# Mutating a nanobody against a FeoA-like protein

The target was the ferrous iron transporter FeoA-like domain-containing protein from Gammaproteobacteria.

Target sequence: MQSRTLAQVSPGHRVRLVSIRGDRALSRRLLALGLTVGNEVEVLHSRKGDVIVGRGGNRLALGHDIADRVVIEELG

Starting nanobody, numbered sequentially along the chain: QVQLQESGGGLVQPGGSLRLSCAASGFTFSDYYVYWVRQAPEKGLEWVSTINEDGDSTYYKDSVKGRFTVSRDNAKNTLYLQMNSLKPEDAAQYYCATHNDRKSNKFYRGQGTQVTVSS

Predicted structure:
Amino acid sequence: MQSRTLAQVSPGHRVRLVSIRGDRALSRRLLALGLTVGNEVEVLHSRKGDVIVGRGGNRLALGHDIADRVVIEELG
Amino acid sequence: QVQLQESGGGLVQPGGSLRLSCAASGFTFSDYYVYWVRQAPEKGLEWVSTINEDGDSTYYKDSVKGRFTVSRDNAKNTLYLQMNSLKPEDAAQYYCATHNDRKSNKFYRGQGTQVTVSS
Repeated sequence: MQSRTLAQVSPGHRVRLVSIRGDRALSRRLLALGLTVGNEVEVLHSRKGDVIVGRGGNRLALGHDIADRVVIEELG
Repeated sequence: QVQLQESGGGLVQPGGSLRLSCAASGFTFSDYYVYWVRQAPEKGLEWVSTINEDGDSTYYKDSVKGRFTVSRDNAKNTLYLQMNSLKPEDAAQYYCATHNDRKSNKFYRGQGTQVTVSS
């Protein structure tokens, strides 16, 4: 099965974070922004892999380089 | 080449336990997050659990929290999933998986191991 990154998700879709491709610094940065593996988010906006995601009414902007390191599963 | 091989599946009664193993080779296992996914007939892959590089952070799908424990032994290049209090909805083919390529969307998994829970 092909996996996708957060940078590859179209707006309007909900996803769950399942893994991170990177080092501990990236994991800690995402956690400081309120994101960790297991969290569900909705992609609200995407442009060239830069994304804005929503979780619980909060919005978070992630640049392409970070978003492309977040492995997701799409939620149906 | 990256290889992942799952084992430890079988047939158990509801409430029973199984311990799954995943033998990894062909990459530096300790550098990567690894995770378990499962697939029941006629369904897509469903995430189950993830563990970070040295095993100090573990993550679980809500429906398995408290029943499943993920762990890893980096000296043996092996990922484990201890499954307790098994339910019929846990029956599936279980795969271990990783993404060890930063740009190619390469998803690596083994052939899977079947968990069957008799009702």

All structures and outcomes here were predicted by computer, and none was tested in the laboratory.

## CDR3 and the target's N-terminus

The first mutant put glutamate in place of Phe107, a CDR3 residue whose ring lay against the target's Met1 and Ser3. The modelled interaction got stronger, and this mutant became the working design. Glu107 still rested against Ser3 but made less contact with Met1. A charged side chain may have suited this polar end of the target better than an aromatic ring, although no new bond appeared to explain the gain.

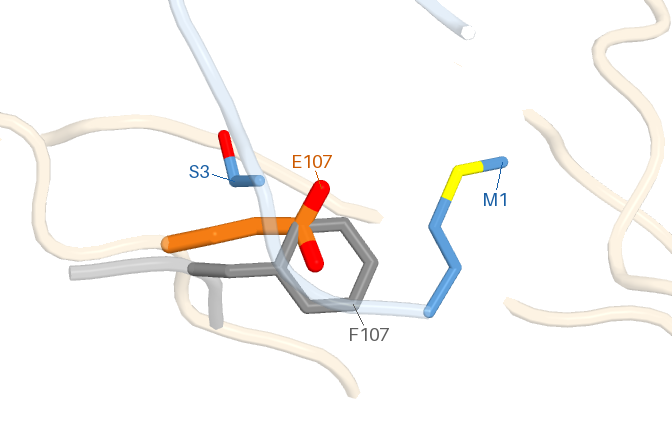
Glutamate (orange) in place of Phe107 (gray), with the target's Met1 and Ser3 in blue. Dashes in these pictures mark polar contacts in a single prediction; the text follows the consensus of the predictions, so the two can differ.

## The CDRs around target residues 18 to 27

Next came isoleucine in place of Tyr35 in CDR1 and glutamate in place of Asp54 in CDR2. Tyr35 had leaned on the target's Ser19, while Asp54 formed a salt bridge with its Arg24. The pair underperformed in silico and was dropped.

Glu54 kept the salt bridge, but Ile35 only grazed the target. The nanobody shifted, making new contacts with the target's Gly22, Val37 and Glu73, while its Tyr33 lost a hydrogen bond to target Ser27 and its Trp47 parted from target Val37 and Gly38. The shorter, branched isoleucine may have seated the binder differently, though the longer glutamate could also have contributed.

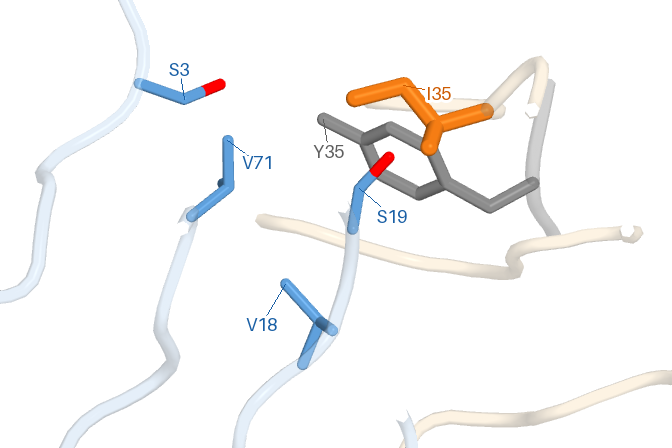
Isoleucine in place of Tyr35, near the target's Ser3, Val18, Ser19 and Val71.

Tryptophan in place of Tyr33 in CDR1 was then combined with proline in place of Asn100 in CDR3. The tyrosine had touched the target's Ile20 and hydrogen-bonded to its Ser27, whereas Asn100 had no lasting contact. This mutant was expected to be a stronger binder, and both mutations were carried forward.

Trp33 gave up the hydrogen bond but spread across the target's Ile20, Ser27 and Val37, and the binder's Thr50 came against target Ser19. Pro100 stayed clear of the target. Either the larger ring or a stiffening of CDR3 by proline could have helped, and this mutant alone could not separate them.

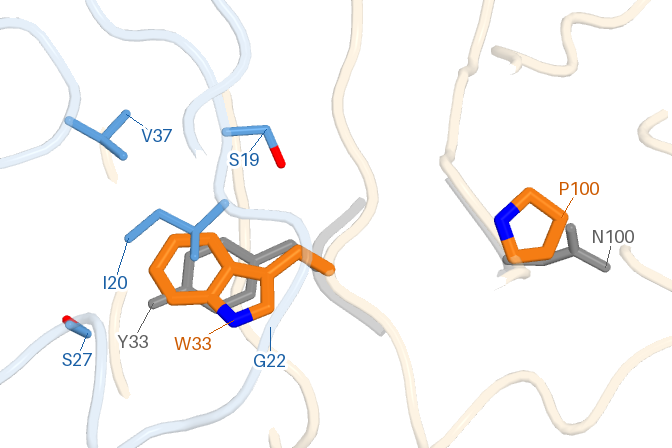
Tryptophan in place of Tyr33 and proline in place of Asn100, with the target's Ile20, Ser27 and Val37.

The following mutant had glycine in place of Asp54 and glutamine in place of Arg102. In the working design, Asp54 now only brushed the target's Arg24, and Arg102 used its backbone to hydrogen-bond to target Arg21. Predicted binding was essentially unchanged, so neither mutation was kept. Gly54 remained marginally in contact, and Gln102 made the same bond. A main-chain bond needs no particular side chain, which probably explains the tolerance at 102.

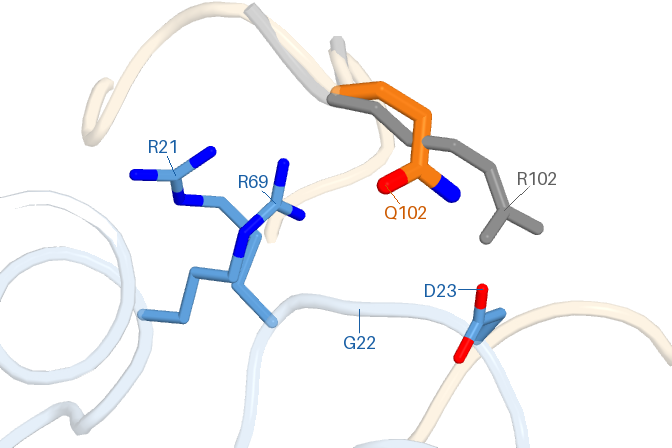
Glutamine in place of Arg102, beside the target's Arg21, Gly22 and Asp23.

Serine in place of Trp33 was paired with phenylalanine in place of Tyr59 in CDR2. Both old rings had touched the target's Val37, and Trp33 also covered its Ile20 and Ser27. The modelled interaction got much weaker, and the working design stood.

Phe59 still met Val37, but Ser33 traded the ring's contacts for a hydrogen bond to target Ser19. The binder's His99 and Arg102 also lost their hydrogen bonds to the target's Ser3 and Arg21. One plausible cause was that a small polar residue left hydrophobic surface uncovered, though the hydroxyl at 59 had been removed too.

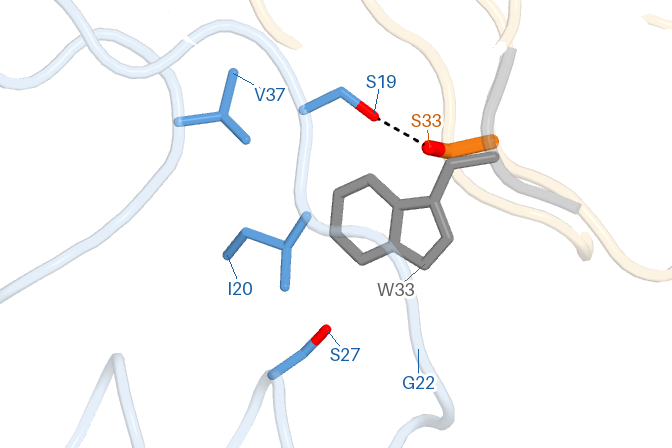
Serine in place of Trp33, with the target's Ser19, Ile20, Ser27 and Val37.

## The N-terminal edge and the central strand

Back in CDR3, serine went in place of Glu107, which by then lay only loosely against the target's Met1 and Ser3. The result was expected to be a weaker binder, so glutamate stayed. Ser107 touched Ser3 and even hydrogen-bonded to the backbone of Met1, so the contacts did not explain the loss. Since glutamate had now outperformed both phenylalanine and serine, its negative charge may have mattered, perhaps through attraction to the target's amino terminus.

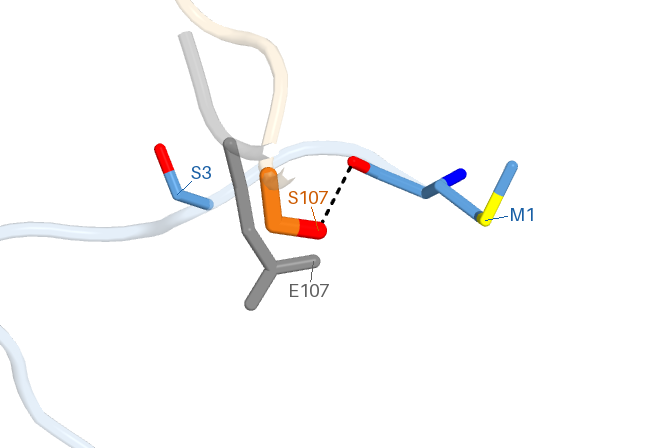
Serine in place of Glu107, next to the target's Met1 and Ser3.

Another mutant carried methionine in place of Trp33 and tryptophan in place of Thr50. Trp33 had spanned the target's Ile20, Ser27 and Val37. Thr50, in CDR2, had sat against a target strand, touching Ser19 and hydrogen-bonding to the backbone of Val18. This combination underperformed badly in silico and was discarded. The nanobody could not be placed reliably, so there were no new contacts to interpret. Tryptophan may have been too bulky for position 50, and losing the ring at 33 may have added to the damage.

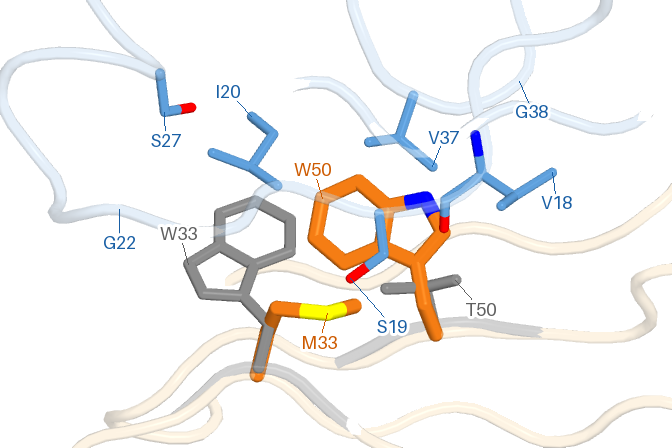
Methionine in place of Trp33 and tryptophan in place of Thr50, overlaid on the working design's pose near the target's Val18, Ser19, Ile20 and Val37.

Serine in place of Asp101 came with lysine in place of Arg102. Both CDR3 positions faced the target's Arg21, the first with a glancing contact and the second with its backbone hydrogen bond. The mutant performed about as well as the working design in silico and was not adopted. Both contacts persisted, which again suggested that the backbone mattered more than the side chain at 102.

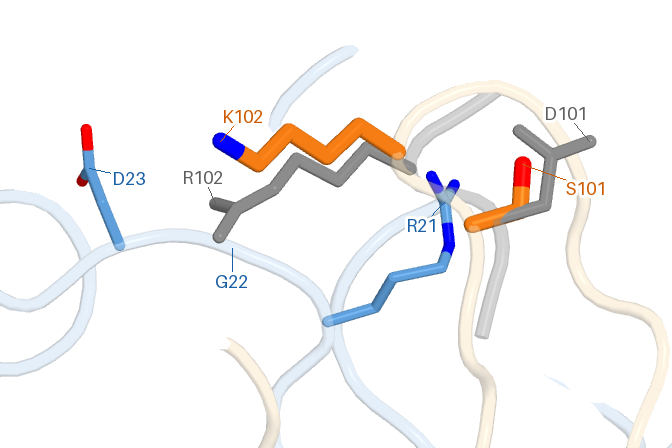
Serine in place of Asp101 and lysine in place of Arg102, by the target's Arg21, Gly22 and Asp23.

Tyrosine in place of Trp33 then restored the original residue over the target's Ile20, Ser27 and Val37, with the binder's Pro100 retained. The modelled interaction held steady, and the working design kept tryptophan.

Tyr33 reached the same target residues and recovered its hydrogen bond to Ser27, so either ring seemed adequate for this patch. That pointed to Pro100 as the likelier source of the earlier gain. Proline restricts the backbone, and it may have favored a suitable loop shape without touching the target.

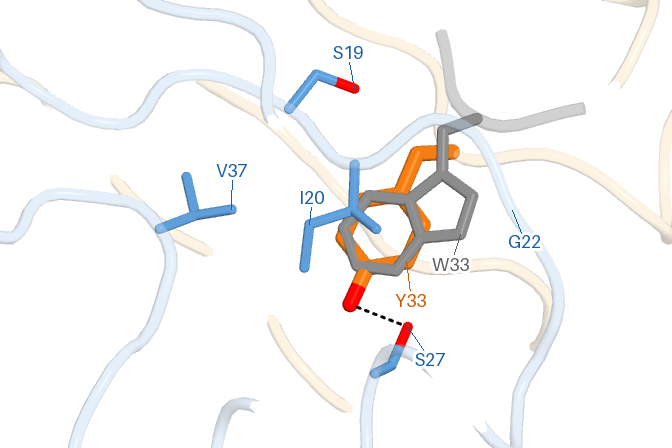
Tyrosine in place of Trp33, over the target's Ile20, Ser27 and Val37.

The next mutant introduced histidine in place of both Tyr59 and Asn105. Tyr59 had rested on the target's Val37, and Asn105, in CDR3, on its Thr5. Predicted binding weakened, and both mutations were left behind.

His59 kept the Val37 contact and added a hydrogen bond to that residue's backbone. His105 touched the target's Gln2 and Asp68 and hydrogen-bonded to its Gln8 and Asp68. These contacts offered no clear reason for the decline, although new hydrogen bonds do not always repay the cost of removing polar groups from water.

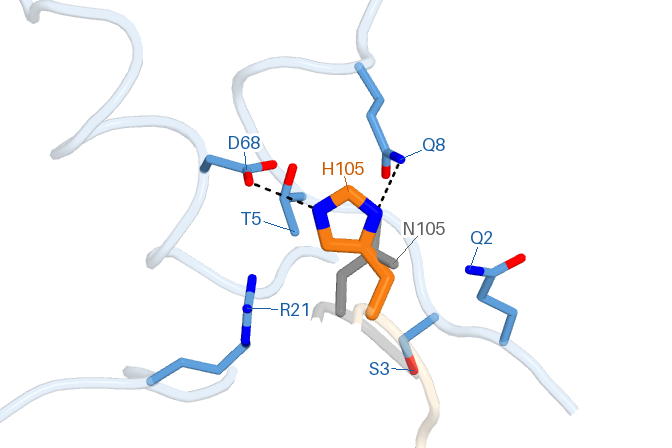
Histidine in place of Asn105, among the target's Gln2, Thr5, Gln8 and Asp68.

Asparagine in place of Thr50 was tried alone, changing the residue that touched the target's Ser19 and bonded to its Val18 backbone. The mutant was expected to be a far weaker binder, and threonine was retained. No dependable binding arrangement emerged. Asparagine can also form hydrogen bonds, so polarity alone was apparently not enough. The strand probably required a donor at the short reach of threonine's hydroxyl.

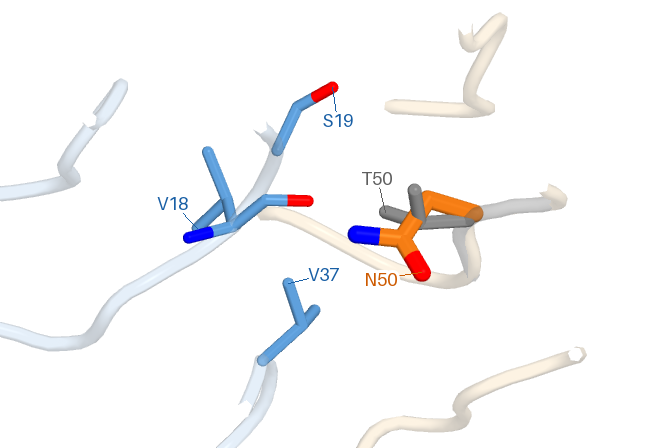
Asparagine in place of Thr50, overlaid on the working design's pose beside the target's Val18, Ser19 and Val37.

## CDR3 between the target's Ser3 and Arg21

Asparagine in place of His99 was combined with glutamate in place of Asp101. His99 had hydrogen-bonded to the target's Ser3 and pressed against Ser3, Arg21 and Val71, while Asp101 skimmed that same arginine. The pair outperformed the working design in silico, and both mutations were adopted.

Asn99 kept the hydrogen bond but shed the ring's other contacts, and Glu101 remained peripheral. New contacts appeared elsewhere: the binder's Tyr35 met target Val18, its Asn105 bonded to the backbone of target Asp68, and its Lys106 backbone bonded to target Gln2. A smaller residue at 99 may have let CDR3 settle more closely, but neither mutation was tested alone.

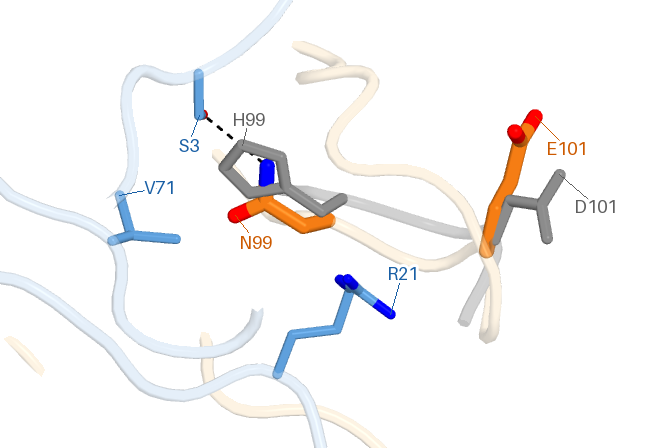
Asparagine in place of His99 and glutamate in place of Asp101, with the target's Ser3, Arg21 and Val71.

## CDR1 and CDR2 around the target's Val37

On this new background, tyrosine was again put in place of Trp33, which still covered the target's Ile20, Ser27 and Val37. Expected binding was much the same, and tryptophan remained. Tyr33 held those contacts and hydrogen-bonded to Ser27, while the binder's Thr50 lost touch with target Ser19. Tyrosine's hydroxyl may have made up for its smaller ring.

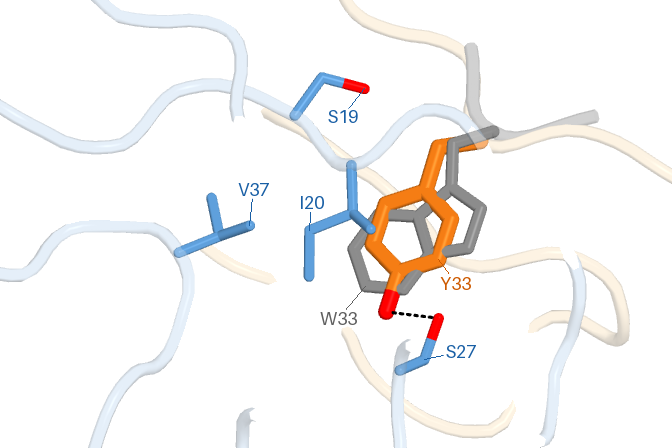
Tyrosine in place of Trp33, with the target's Ser19, Ile20, Ser27 and Val37.

Phenylalanine in place of Tyr59, this time alone, removed the hydroxyl from a ring lying against the target's Val37. It made no appreciable difference in silico and was not carried forward. Phe59 contacted the target's Leu31, Thr36 and Val37, suggesting that a six-membered aromatic ring was sufficient there. Although the background had changed, this also implicated Ser33 in the large loss seen when it accompanied Phe59.

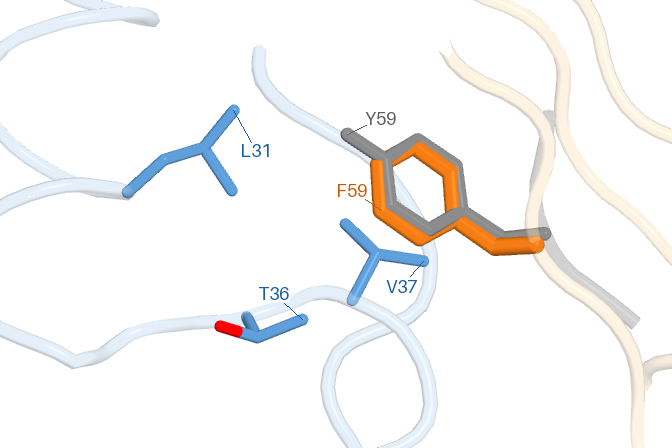
Phenylalanine in place of Tyr59, against the target's Leu31, Thr36 and Val37.

Isoleucine in place of Thr50 was paired with aspartate in place of Glu101. Thr50 had bonded to the target's Val18 backbone and touched its Ser19 and Val37, while Glu101 only just reached target Arg21. The modelled interaction weakened sharply, and the mutant was set aside.

Its position on the target was too uncertain to read. Isoleucine branches like threonine but is larger and has no hydroxyl to offer the strand. It was the likelier cause, since earlier working designs had accommodated Asp101.

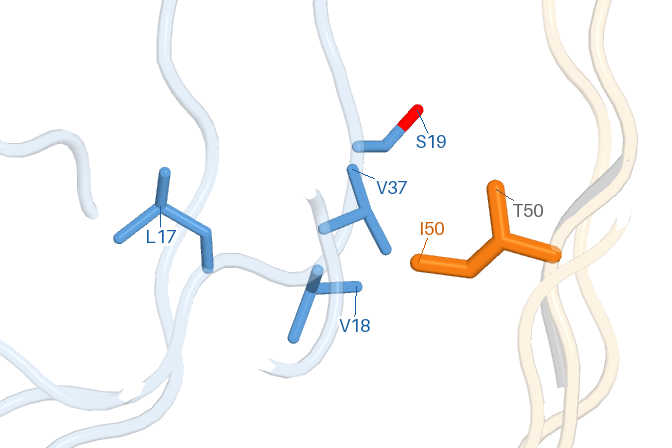
Isoleucine in place of Thr50, overlaid on the working design's pose near the target's Val18, Ser19 and Val37.

## The target's loop from Arg21 to Asp23

Histidine in place of Glu53 in CDR2 came with tyrosine in place of Ser104 in CDR3. Glu53 had lightly touched the target's Gly22, Asp23 and Arg24, and the Ser104 backbone had hydrogen-bonded to target Arg21. This mutant underperformed in silico and was not kept.

His53 bonded to the Gly22 backbone and lay against Asp23, but Tyr104 made no persistent contact. The binder's Arg102 and Asn105 lost their bonds to target Arg21, as did its Lys106 to target Gln2. The bulky tyrosine may have disturbed CDR3, though removing a negative charge near Arg24 could also have hurt.

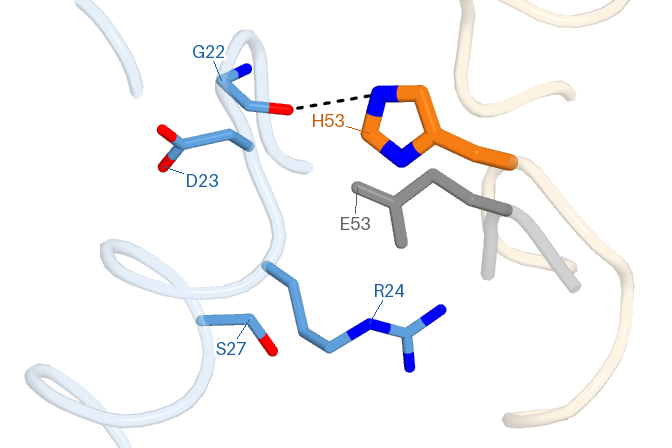
Histidine in place of Glu53, beside the target's Gly22, Asp23 and Arg24.

## The whole interface

The best design carried tryptophan in place of Tyr33, asparagine in place of His99, proline in place of Asn100, and glutamate in place of both Asp101 and Phe107. It was expected to be a far stronger binder than the starting nanobody, and its interface was predicted with confidence.

Final sequence: QVQLQESGGGLVQPGGSLRLSCAASGFTFSDYWVYWVRQAPEKGLEWVSTINEDGDSTYYKDSVKGRFTVSRDNAKNTLYLQMNSLKPEDAAQYYCATNPERKSNKEYRGQGTQVTVSS

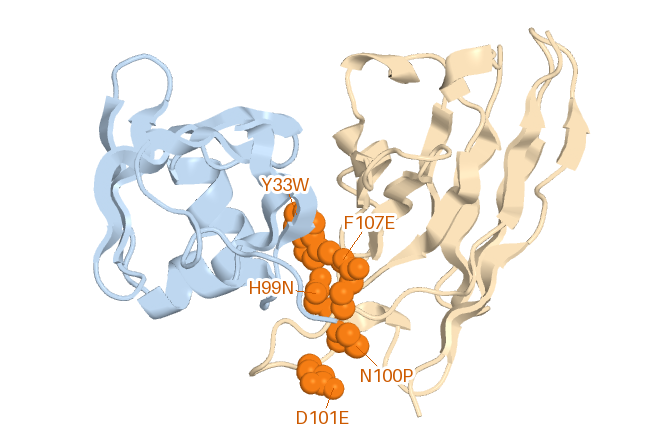
The final complex, with the target in pale blue, the nanobody in pale orange and the mutated side chains as orange spheres.

The predictions favored threonine at binder position 50, bonded to the target's Val18 backbone, with aromatic residues around it. Tryptophan or tyrosine at 33 covered the target's Ile20, Ser27 and Val37, and tyrosine or phenylalanine at 59 also met Val37. The binder's Tyr35 and its untested Trp47 lay along the Val18 strand, while its Asp54 and Asp56 paired with target Arg24, although Asp54 appeared dispensable.

In CDR3, the predictions favored proline at 100, Asn99 together with Glu101, and glutamate at 107 near the target's N-terminus. Much of this loop bound through its backbone, and position 102 accepted arginine, glutamine or lysine.

They argued most strongly against replacing Thr50 or removing the ring at 33, since every mutant that did either fared far worse. Phenylalanine or serine at 107 was also disfavored, as were the paired mutations at 35 and 54, at 59 and 105, and at 53 and 104, even where they added hydrogen bonds.